Q: An aspartate in a target loop sits against antibody arginines and a tyrosine. The target is UPF0235 protein C0608_04905, from a Deltaproteobacteria bacterium: MPALPPWLTSSPDGLLLSIWAKPRASRTKLAGERDGALAVALAAPPVDGEANAELVKFFSKLLGTPKKNISVAKGATGRSKTLLISGVSEEEALKILTAY

The starting antibody Fv, numbered sequentially along each chain, is: VH: EVQLLESGGGLVQPGGSLRLSCAASGFTFDNSEESWVRQAPGKGLEWVSAIYVSTGKTYYADSVKGRFTISRDNSKNTLYLQMNSLRAEDTAVYYCAKREILELEADFWGQGTLVTVSS VL: DIVMTQSPDSLAVSLGERATINCKSSQSLKYPNVPGNALAWYQQKPGQPPKLLIYWADNRASGVPDRFSGSGSGTDFTLTISSLQAEDVAVYYCQQLYSAVRTFGQGTKVEIK

Backbone model:
């Protein structure tokens, strides 16, 4: 049975996703792993509100769930962030987030 | 602004039944956990039951499993607790509470309704 | 069920002094793979419903004064009131949210000495 990736866990409220955010990218994309977090290059300036909004927008599109189902639960300031995501199963998220 | 109002409390004999209601006013949140928490006179808080509004999943404390049923009428934005086979130890003020899943600090409580189970 | 044990049961503190309340869980409340701990602190004043102070162990809810802080991880958690005010007289509860079956600690009564 394969272990969960280090950046994904389930909670009663939904999925928790550990993110390492890298602002000022030309486009937003998954960028591998960093220190057990899912690294994300962000097409956003290094302003916390804008970086968080870009993260929510990106994962909403990627996971096929409305923006209202995603919040920055921890790390609203800084590069290390935790997203809380409802309306997406663990199995669905794994399939999408581990595909190339 | 969300306001919660409990009703349906009262005096009932052991073995009896009551149904509590919790009416929400203000706007409705689709992605919330709604719960019942009770407090016996002079005692601490005891979590009783919850329902996740978006999924309909329900959870119960062991002390009430099989006797209490949490439910919801979405058209009336009203939470219910059906309490059967009541015992003296169920005597308490019953609060309803609503927690927003994604707005983590958004936490709302009613003022409570008293249930007394006595011969 | 996850058992939550608070200490002390009651606490008397002079105005302006530090009050410290401990909460211990029967199992870890730390989510694997993320830094979160599923622990909340509530304040209940006489005749009122509980009010959320702290969520995820160390995040203050909106409108909560900055003299309130939460700390700890795993099984051991602390609520600190850095400079006790008269309006802080209340009973304080920790609550675990790690399991969908929530549980509260037994409460800690804080009074002015």
């Amino acid at each position: 049975m394969p272990a969960l990736p280090p950046w994904l866990t389930s909670s009663p409220d939904g999925l928790l996703l550990s993110i390492w955010a890298k602002p000022r990218a030309s486009r937003t994309k998954l960028a591998g792993e960093r220190d057990g977090a899912l690294a994300v290059a962000l097409a956003a300036p290094p302003v916390d509100g804008e970086a968080n909004a870009e993260l929510v927008k990106f994962f909403s599109k990627l996971l096929g769930t409305p923006k209202k189902n995603i919040s920055v639960a921890k790390g609203a300031t800084g590069r290390s962030k935790t997203l809380l995501i409802s309306g997406v199963s663990e199995e669905e998220a794994l399939k999408i987030l581990t595909a190339y | 602004e969300v306001q919660l109002l409990e009703s349906g409390g009262g005096l009932v004999q052991p073995g009896g039944s009551l149904r509590l209601s919790c009416a929400a006013s203000g706007f409705t949140f689709d992605n919330s956990e709604e719960s019942w928490v009770r407090q016996a006179p002079g005692k601490g808080l005891e979590w009783v039951s919850a329902i996740y509004v978006s999924t309909g999943k329900t959870y119960y404390a062991d002390s009430v499993k099989g006797r209490f049923t949490i439910s919801r009428d979405n058209s009336k934005n009203t939470l219910y607790l059906q309490m059967n086979s009541l015992r003296a130890e169920d005597t308490a003020v019953y609060y309803c509470a609503k927690r927003e899943i994604l707005e983590l600090e958004a936490d709302f409580w009613g003022q409570g309704t008293l249930v007394t189970v006595s011969s | 069920d996850i058992v939550m044990t608070q200490s002390p049961d009651s606490l008397a503190v002079s105005l302006g002094e530090r009050a410290t309340i401990n909460c211990k869980s029967s199992q870890s409340l730390k989510y694997p793979n993320v830094p979160g701990n599923a622990l909340a602190w509530y304040q209940q004043k006489p005749g009122q419903p509980p009010k959320l102070l702290i969520y995820w162990a160390d995040n203050r809810a909106s409108g909560v004064p900055d003299r309130f802080s939460g700390s700890g991880s795993g099984t051991d958690f602390t609520l600190t009131i850095s400079s006790l005010q008269a309006e802080d007289v209340a009973v304080y509860y920790c609550q675990q949210l790690y399991s969908a079956v929530r549980t509260f600690g037994q409460g800690t009564k804080v009074e002015i000495k």

How are mutations judged?

A: Every structure and outcome here comes from prediction, not from measurement. Each step is compared with the working design, the best so far.

Q: What about heavy-chain Y to Q at position 52, with light-chain W to V at 56 and L to E at 97?

A: Y52 contacts target P12 and that aspartate, D13; W56 covers target L16, A73, K74 and T82; L97 grazes P12. The variant ranks far worse, with no reliable placement. Losing aromatic surface may be responsible.

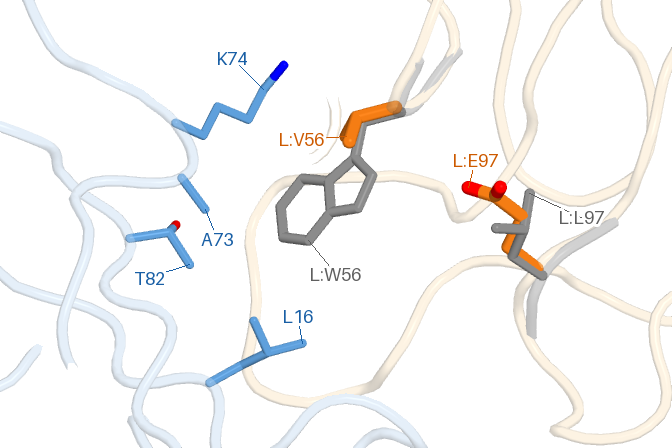
Light-chain W to V at 56 and L to E at 97, overlaid near target L16, A73, K74 and T82, with old side chains gray, new orange and target blue. Dashes in these pictures mark polar contacts in a single prediction; the text goes by what most predictions agree on, which may be fewer bonds.

Q: And heavy-chain I to D at position 101, with light-chain N to V at 33 and A to E at 100?

A: The originals touch target D13, P6 and P12, respectively. Predicted binding is greatly reduced, and the complex is uncertain. The added acids may repel D13.

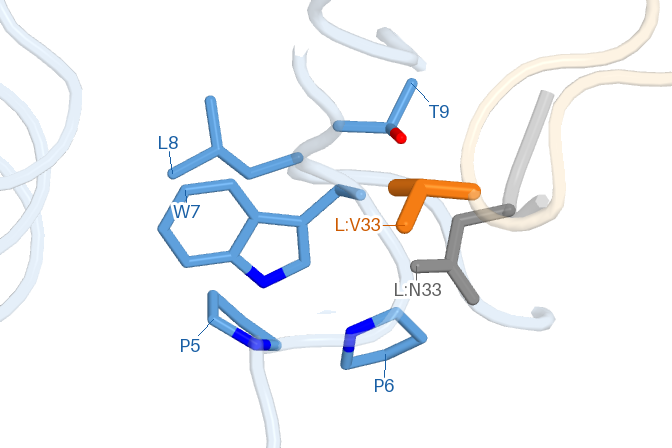
Light-chain N to V at 33, overlaid near target P6 and T9.

Q: Heavy-chain L to H at position 102?

A: L102 lies against target N69, I70, S71 and L84, with a backbone hydrogen bond to S71. This is a large predicted gain and becomes the working design. Histidine keeps the packing and hydrogen-bonds to target S71, S86 and the N69 backbone, so it probably suits this partly polar patch. Elsewhere, heavy-chain N31 bonds to target N69, and light-chain N59 to target K74.

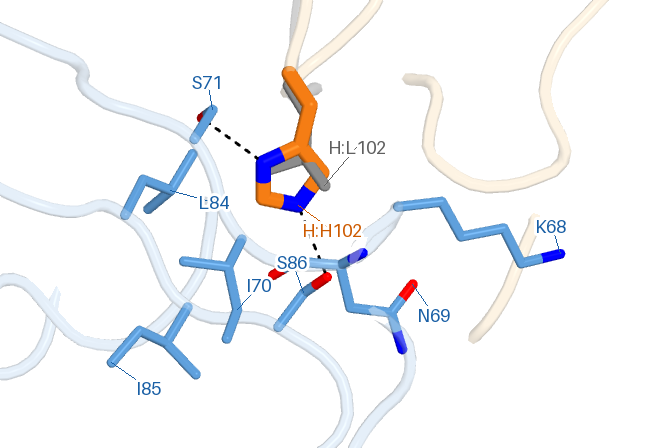
Heavy-chain L to H at 102, beside target N69, S71, L84 and S86.

Q: Heavy-chain E to D at position 100?

A: E100 has no stable target contact. Predicted binding is essentially unchanged, so E stays. The shorter acid finds no partner either.

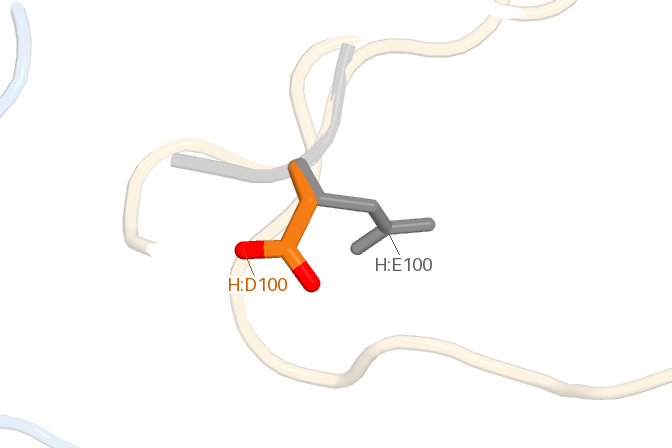
Heavy-chain E to D at 100.

Q: How about heavy-chain I to H at position 101?

A: I101 now rests against target D13 and L84. Histidine ranks far worse, leaving no trustworthy arrangement. Its polar ring may fit poorly against L84.

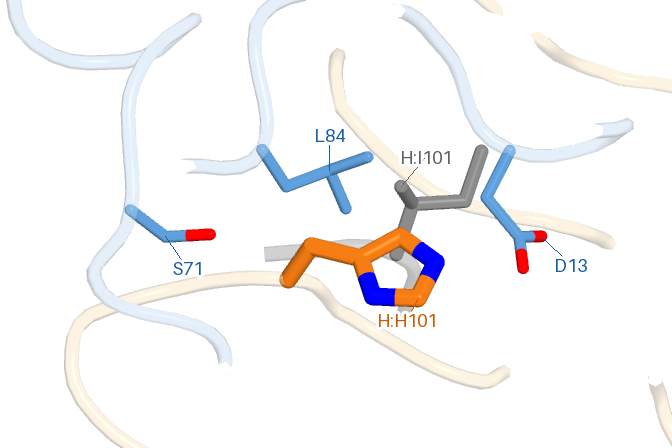
Heavy-chain I to H at 101, near target D13, S71 and L84.

Q: Heavy-chain S to T at position 32 and L to P at 104, plus light-chain P to M at 35?

A: S32 lacks steady contact, L104 touches target A73, and P35 brushes target T82. The combination ranks better and is kept. T32 and P104 make no lasting contact, but M35 lies along target K74, G75, S80 and K81, with a backbone hydrogen bond to T82. Its reach plausibly helps, though no mutation is isolated.

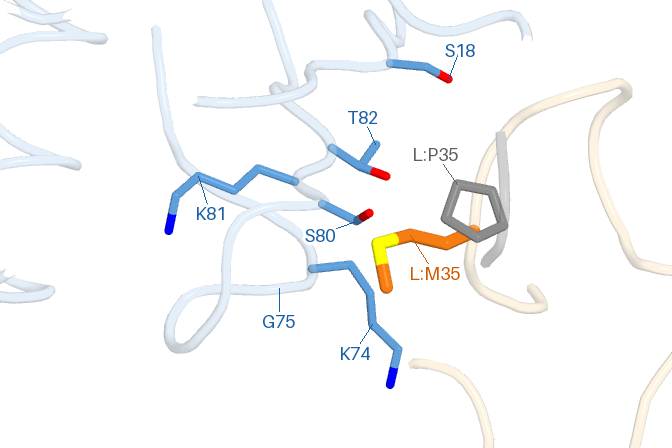
Light-chain P to M at 35, beside target K74, G75, S80 and T82.

Q: Heavy-chain H to T at position 102, with light-chain Y to S at 31, P to T at 32 and V to E at 34?

A: H102 occupies the patch around target S71. Y31 covers target T9, S11 and L16, P32 skims target P6 and T9, and V34 meets target L16 and T82. A large predicted loss follows, without a dependable structure, perhaps because both chains give up packing.

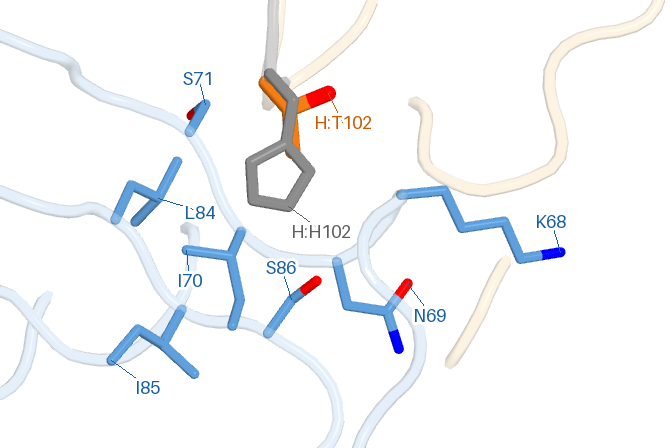
Heavy-chain H to T at 102, overlaid near target N69, S71 and S86.

Q: Heavy-chain Y to F at position 52, with light-chain N to R at 33 and L to F at 97?

A: Y52 hydrogen-bonds to target D13, N33 contacts target P6 and S18, and L97 grazes target P12. This is predicted to bind worse. R33 keeps its contacts, F97 has no steady ones, and F52 packs without bonding to D13. The missing hydroxyl is one possible cause.

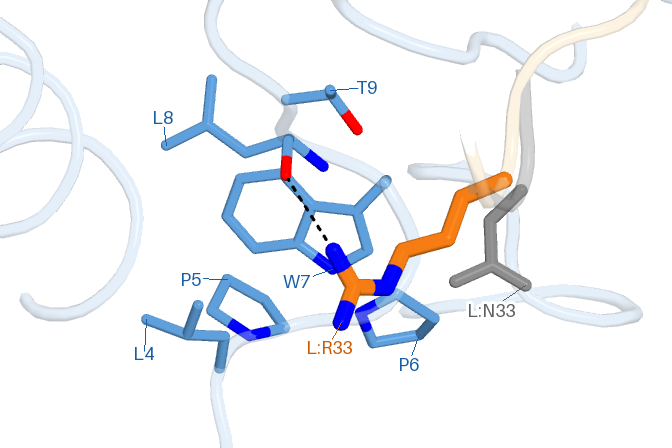
Light-chain N to R at 33, near target P6 and T9.

Q: Heavy-chain E to D at position 105?

A: E105 has no regular target partner. The ranking hardly moves, and E stays. Aspartate is similarly unengaged.

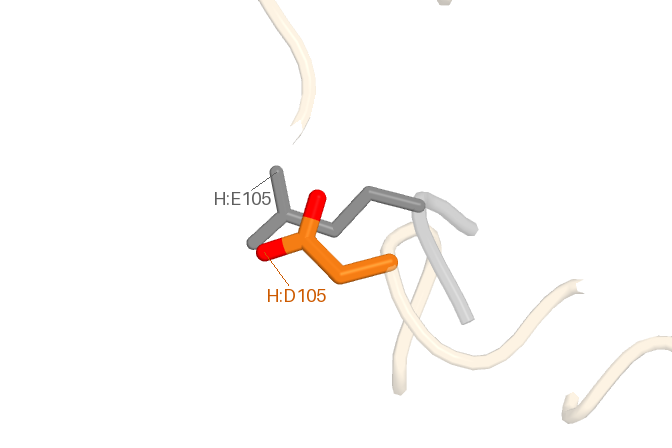
Heavy-chain E to D at 105.

Q: What of light-chain D to I at position 58, N to M at 59 and Y to F at 98?

A: D58 forms a salt bridge with target K74, N59 hydrogen-bonds to it, and Y98 brushes target P12. Predicted binding is reduced. The replacements only graze those partners, suggesting that the lysine's charged tip needs polar neighbors.

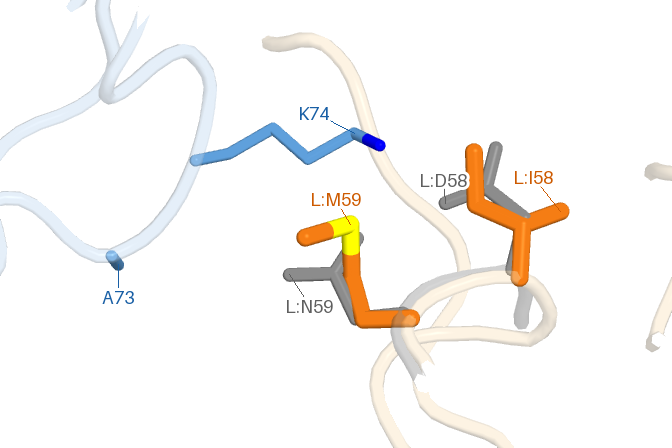
Light-chain D to I at 58 and N to M at 59, beside target A73 and K74.

Q: Light-chain N to S at position 37?

A: N37 makes no persistent target contact. The variant ranks about level and is not adopted. Serine adds no contact.

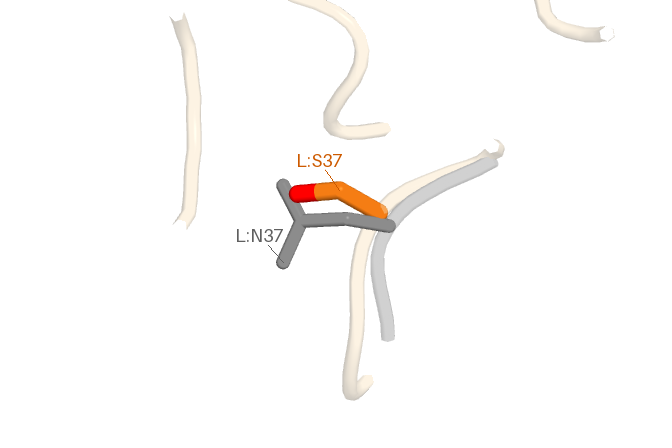
Light-chain N to S at 37.

Q: Heavy-chain Y to S at position 52, with light-chain D to P at 58 and Y to Q at 98?

A: Y52 holds target P12 and D13, D58 pairs with target K74, and Y98 skims P12. The predicted loss is large, and no convincing complex emerges. Removing both the ring and the charge may explain it.

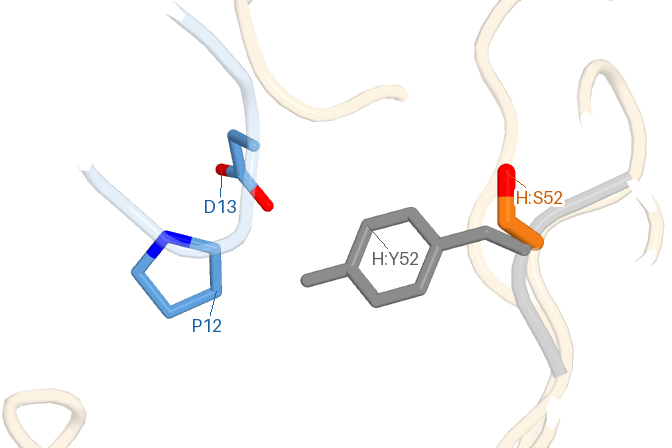
Heavy-chain Y to S at 52, overlaid near target P12 and D13.

Q: Light-chain Y to N at position 31?

A: Y31 spans target T9, S11 and L16. Asparagine ranks worse. It keeps T9 and L16 but loses S11, probably being too small to cover this strand surface.

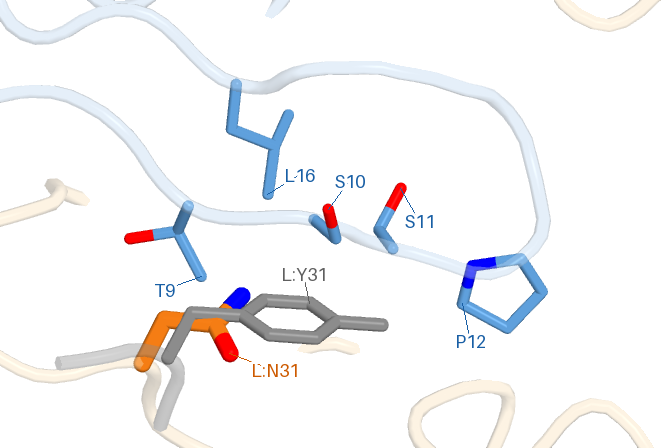
Light-chain Y to N at 31, beside target T9, S11 and L16.

Q: Heavy-chain E to Q at position 103?

A: E103 lacks a steady target partner. Predicted binding is about the same, so E remains. Glutamine finds none either.

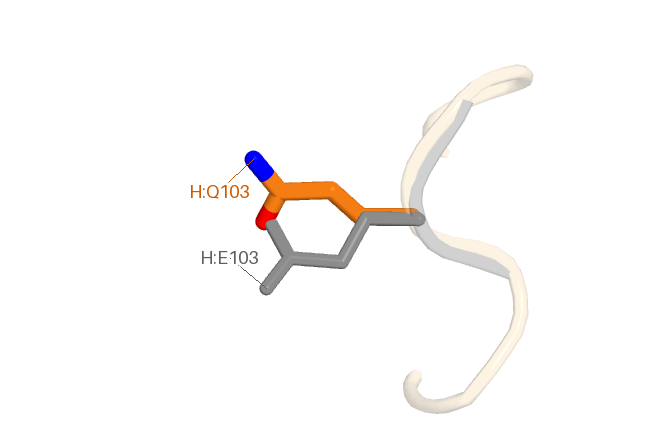
Heavy-chain E to Q at 103.

Q: And heavy-chain Y to D at position 52?

A: The tyrosine lies over target P12 and D13, bonding to the latter. Aspartate is predicted to bind worse. It merely brushes P12; lost packing and a like charge near D13 are plausible reasons.

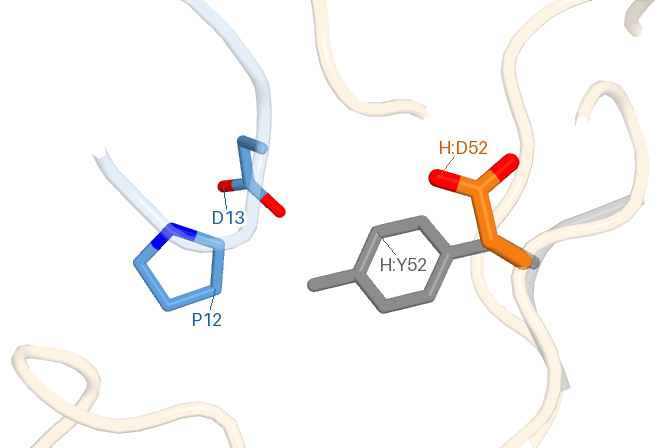
Heavy-chain Y to D at 52, near target P12 and D13.

Q: Heavy-chain I to S at position 101?

A: I101 contacts target D13 and L84. The result is a predicted loss. Serine hydrogen-bonds to D13 but leaves L84, and heavy-chain Y52 loses its own D13 bond. Together with the histidine result, this suggests that an aliphatic side chain fits best.

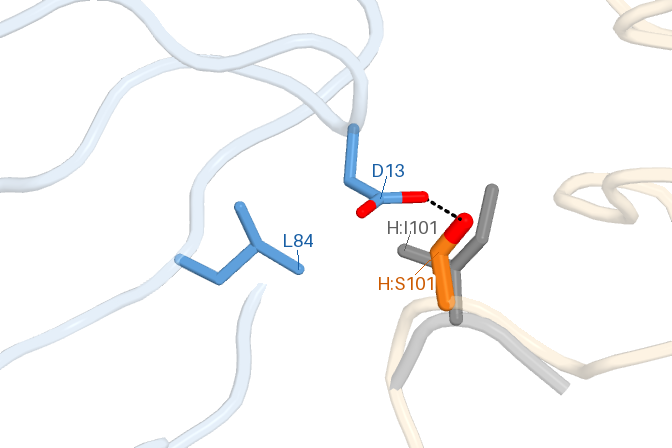
Heavy-chain I to S at 101, beside target D13 and L84.

Q: Light-chain N to Y at position 33, V to M at 34, M to Q at 35 and D to Q at 58?

A: N33 meets target P6 and S18, V34 target L16 and T82, and M35 the patch around target K74, D58's salt-bridge partner. The set ranks worse. Y33 retains its contacts and M34 lies on target L16, L17 and S18, but both glutamines only graze K74, which also loses its bond to light-chain N59. Loosening around that lysine likely contributes.

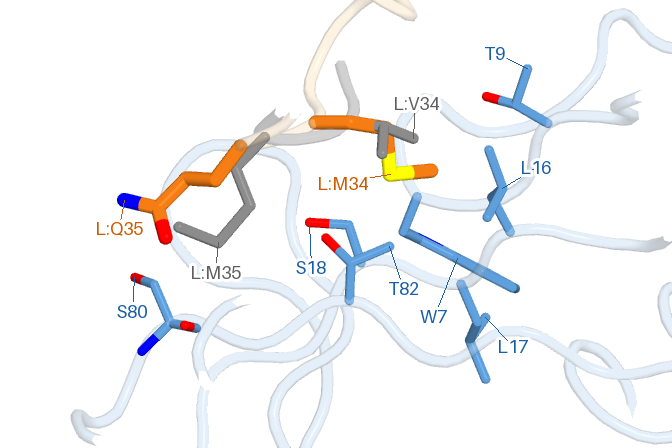
Light-chain V to M at 34 and M to Q at 35, near target L16, S18, S80 and T82.

Q: Heavy-chain E to D at position 100, E to Q at 103 and A to K at 106, plus light-chain A to L at 38?

A: None of the originals steadily contacts the target. Predicted binding is improved, and the set is kept. The replacements make no stable contact either. Light-chain W56 gains a backbone hydrogen bond to target K74, while some light-chain packing on target L16, K81 and T82 disappears. The contacts do not clearly explain the gain, and the mutations at 100 and 103 are each neutral alone.

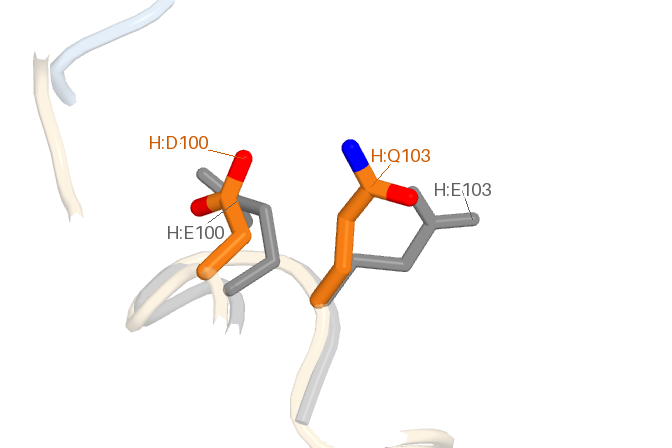
Heavy-chain E to D at 100 and E to Q at 103.

Q: Which design ranks best overall?

A: This last one, which ranks far better than the start and has a confidently predicted interface: VH: EVQLLESGGGLVQPGGSLRLSCAASGFTFDNTEESWVRQAPGKGLEWVSAIYVSTGKTYYADSVKGRFTISRDNSKNTLYLQMNSLRAEDTAVYYCAKRDIHQPEKDFWGQGTLVTVSS VL: DIVMTQSPDSLAVSLGERATINCKSSQSLKYPNVMGNLLAWYQQKPGQPPKLLIYWADNRASGVPDRFSGSGSGTDFTLTISSLQAEDVAVYYCQQLYSAVRTFGQGTKVEIK

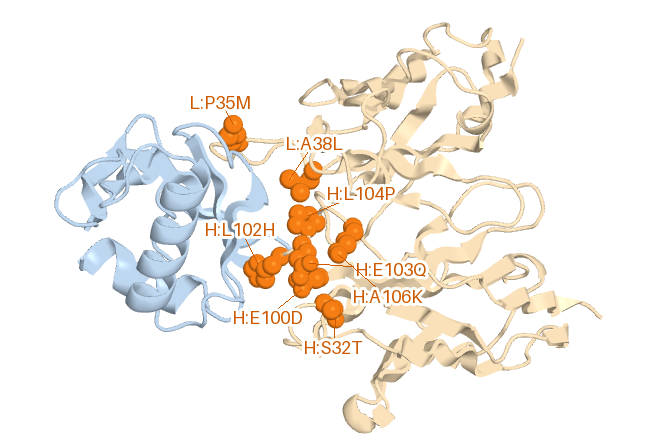
The final complex, with target pale blue, binder pale orange and side chains that differ from the start as orange spheres.

Q: What does this target want from a binder?

A: On the heavy chain, the predictions favor histidine at 102, combining packing with hydrogen bonds around target S71; aliphatic I101 against target L84; and Y52 over target P12 and D13. Heavy-chain R99 and light-chain R102 form salt bridges with D13, and heavy-chain D30 with target K68, though no step tests them.

On the light chain, they favor aromatic Y31 across target T9, S11 and L16. Combined mutations also point to M35 and W56 for packing around target K74, with acidic D58 and polar N59 meeting its charge. The predictions argue against shrinking the interface aromatics, putting polar residues at heavy-chain 101, adding acids near target D13 or removing the polar partners of target K74.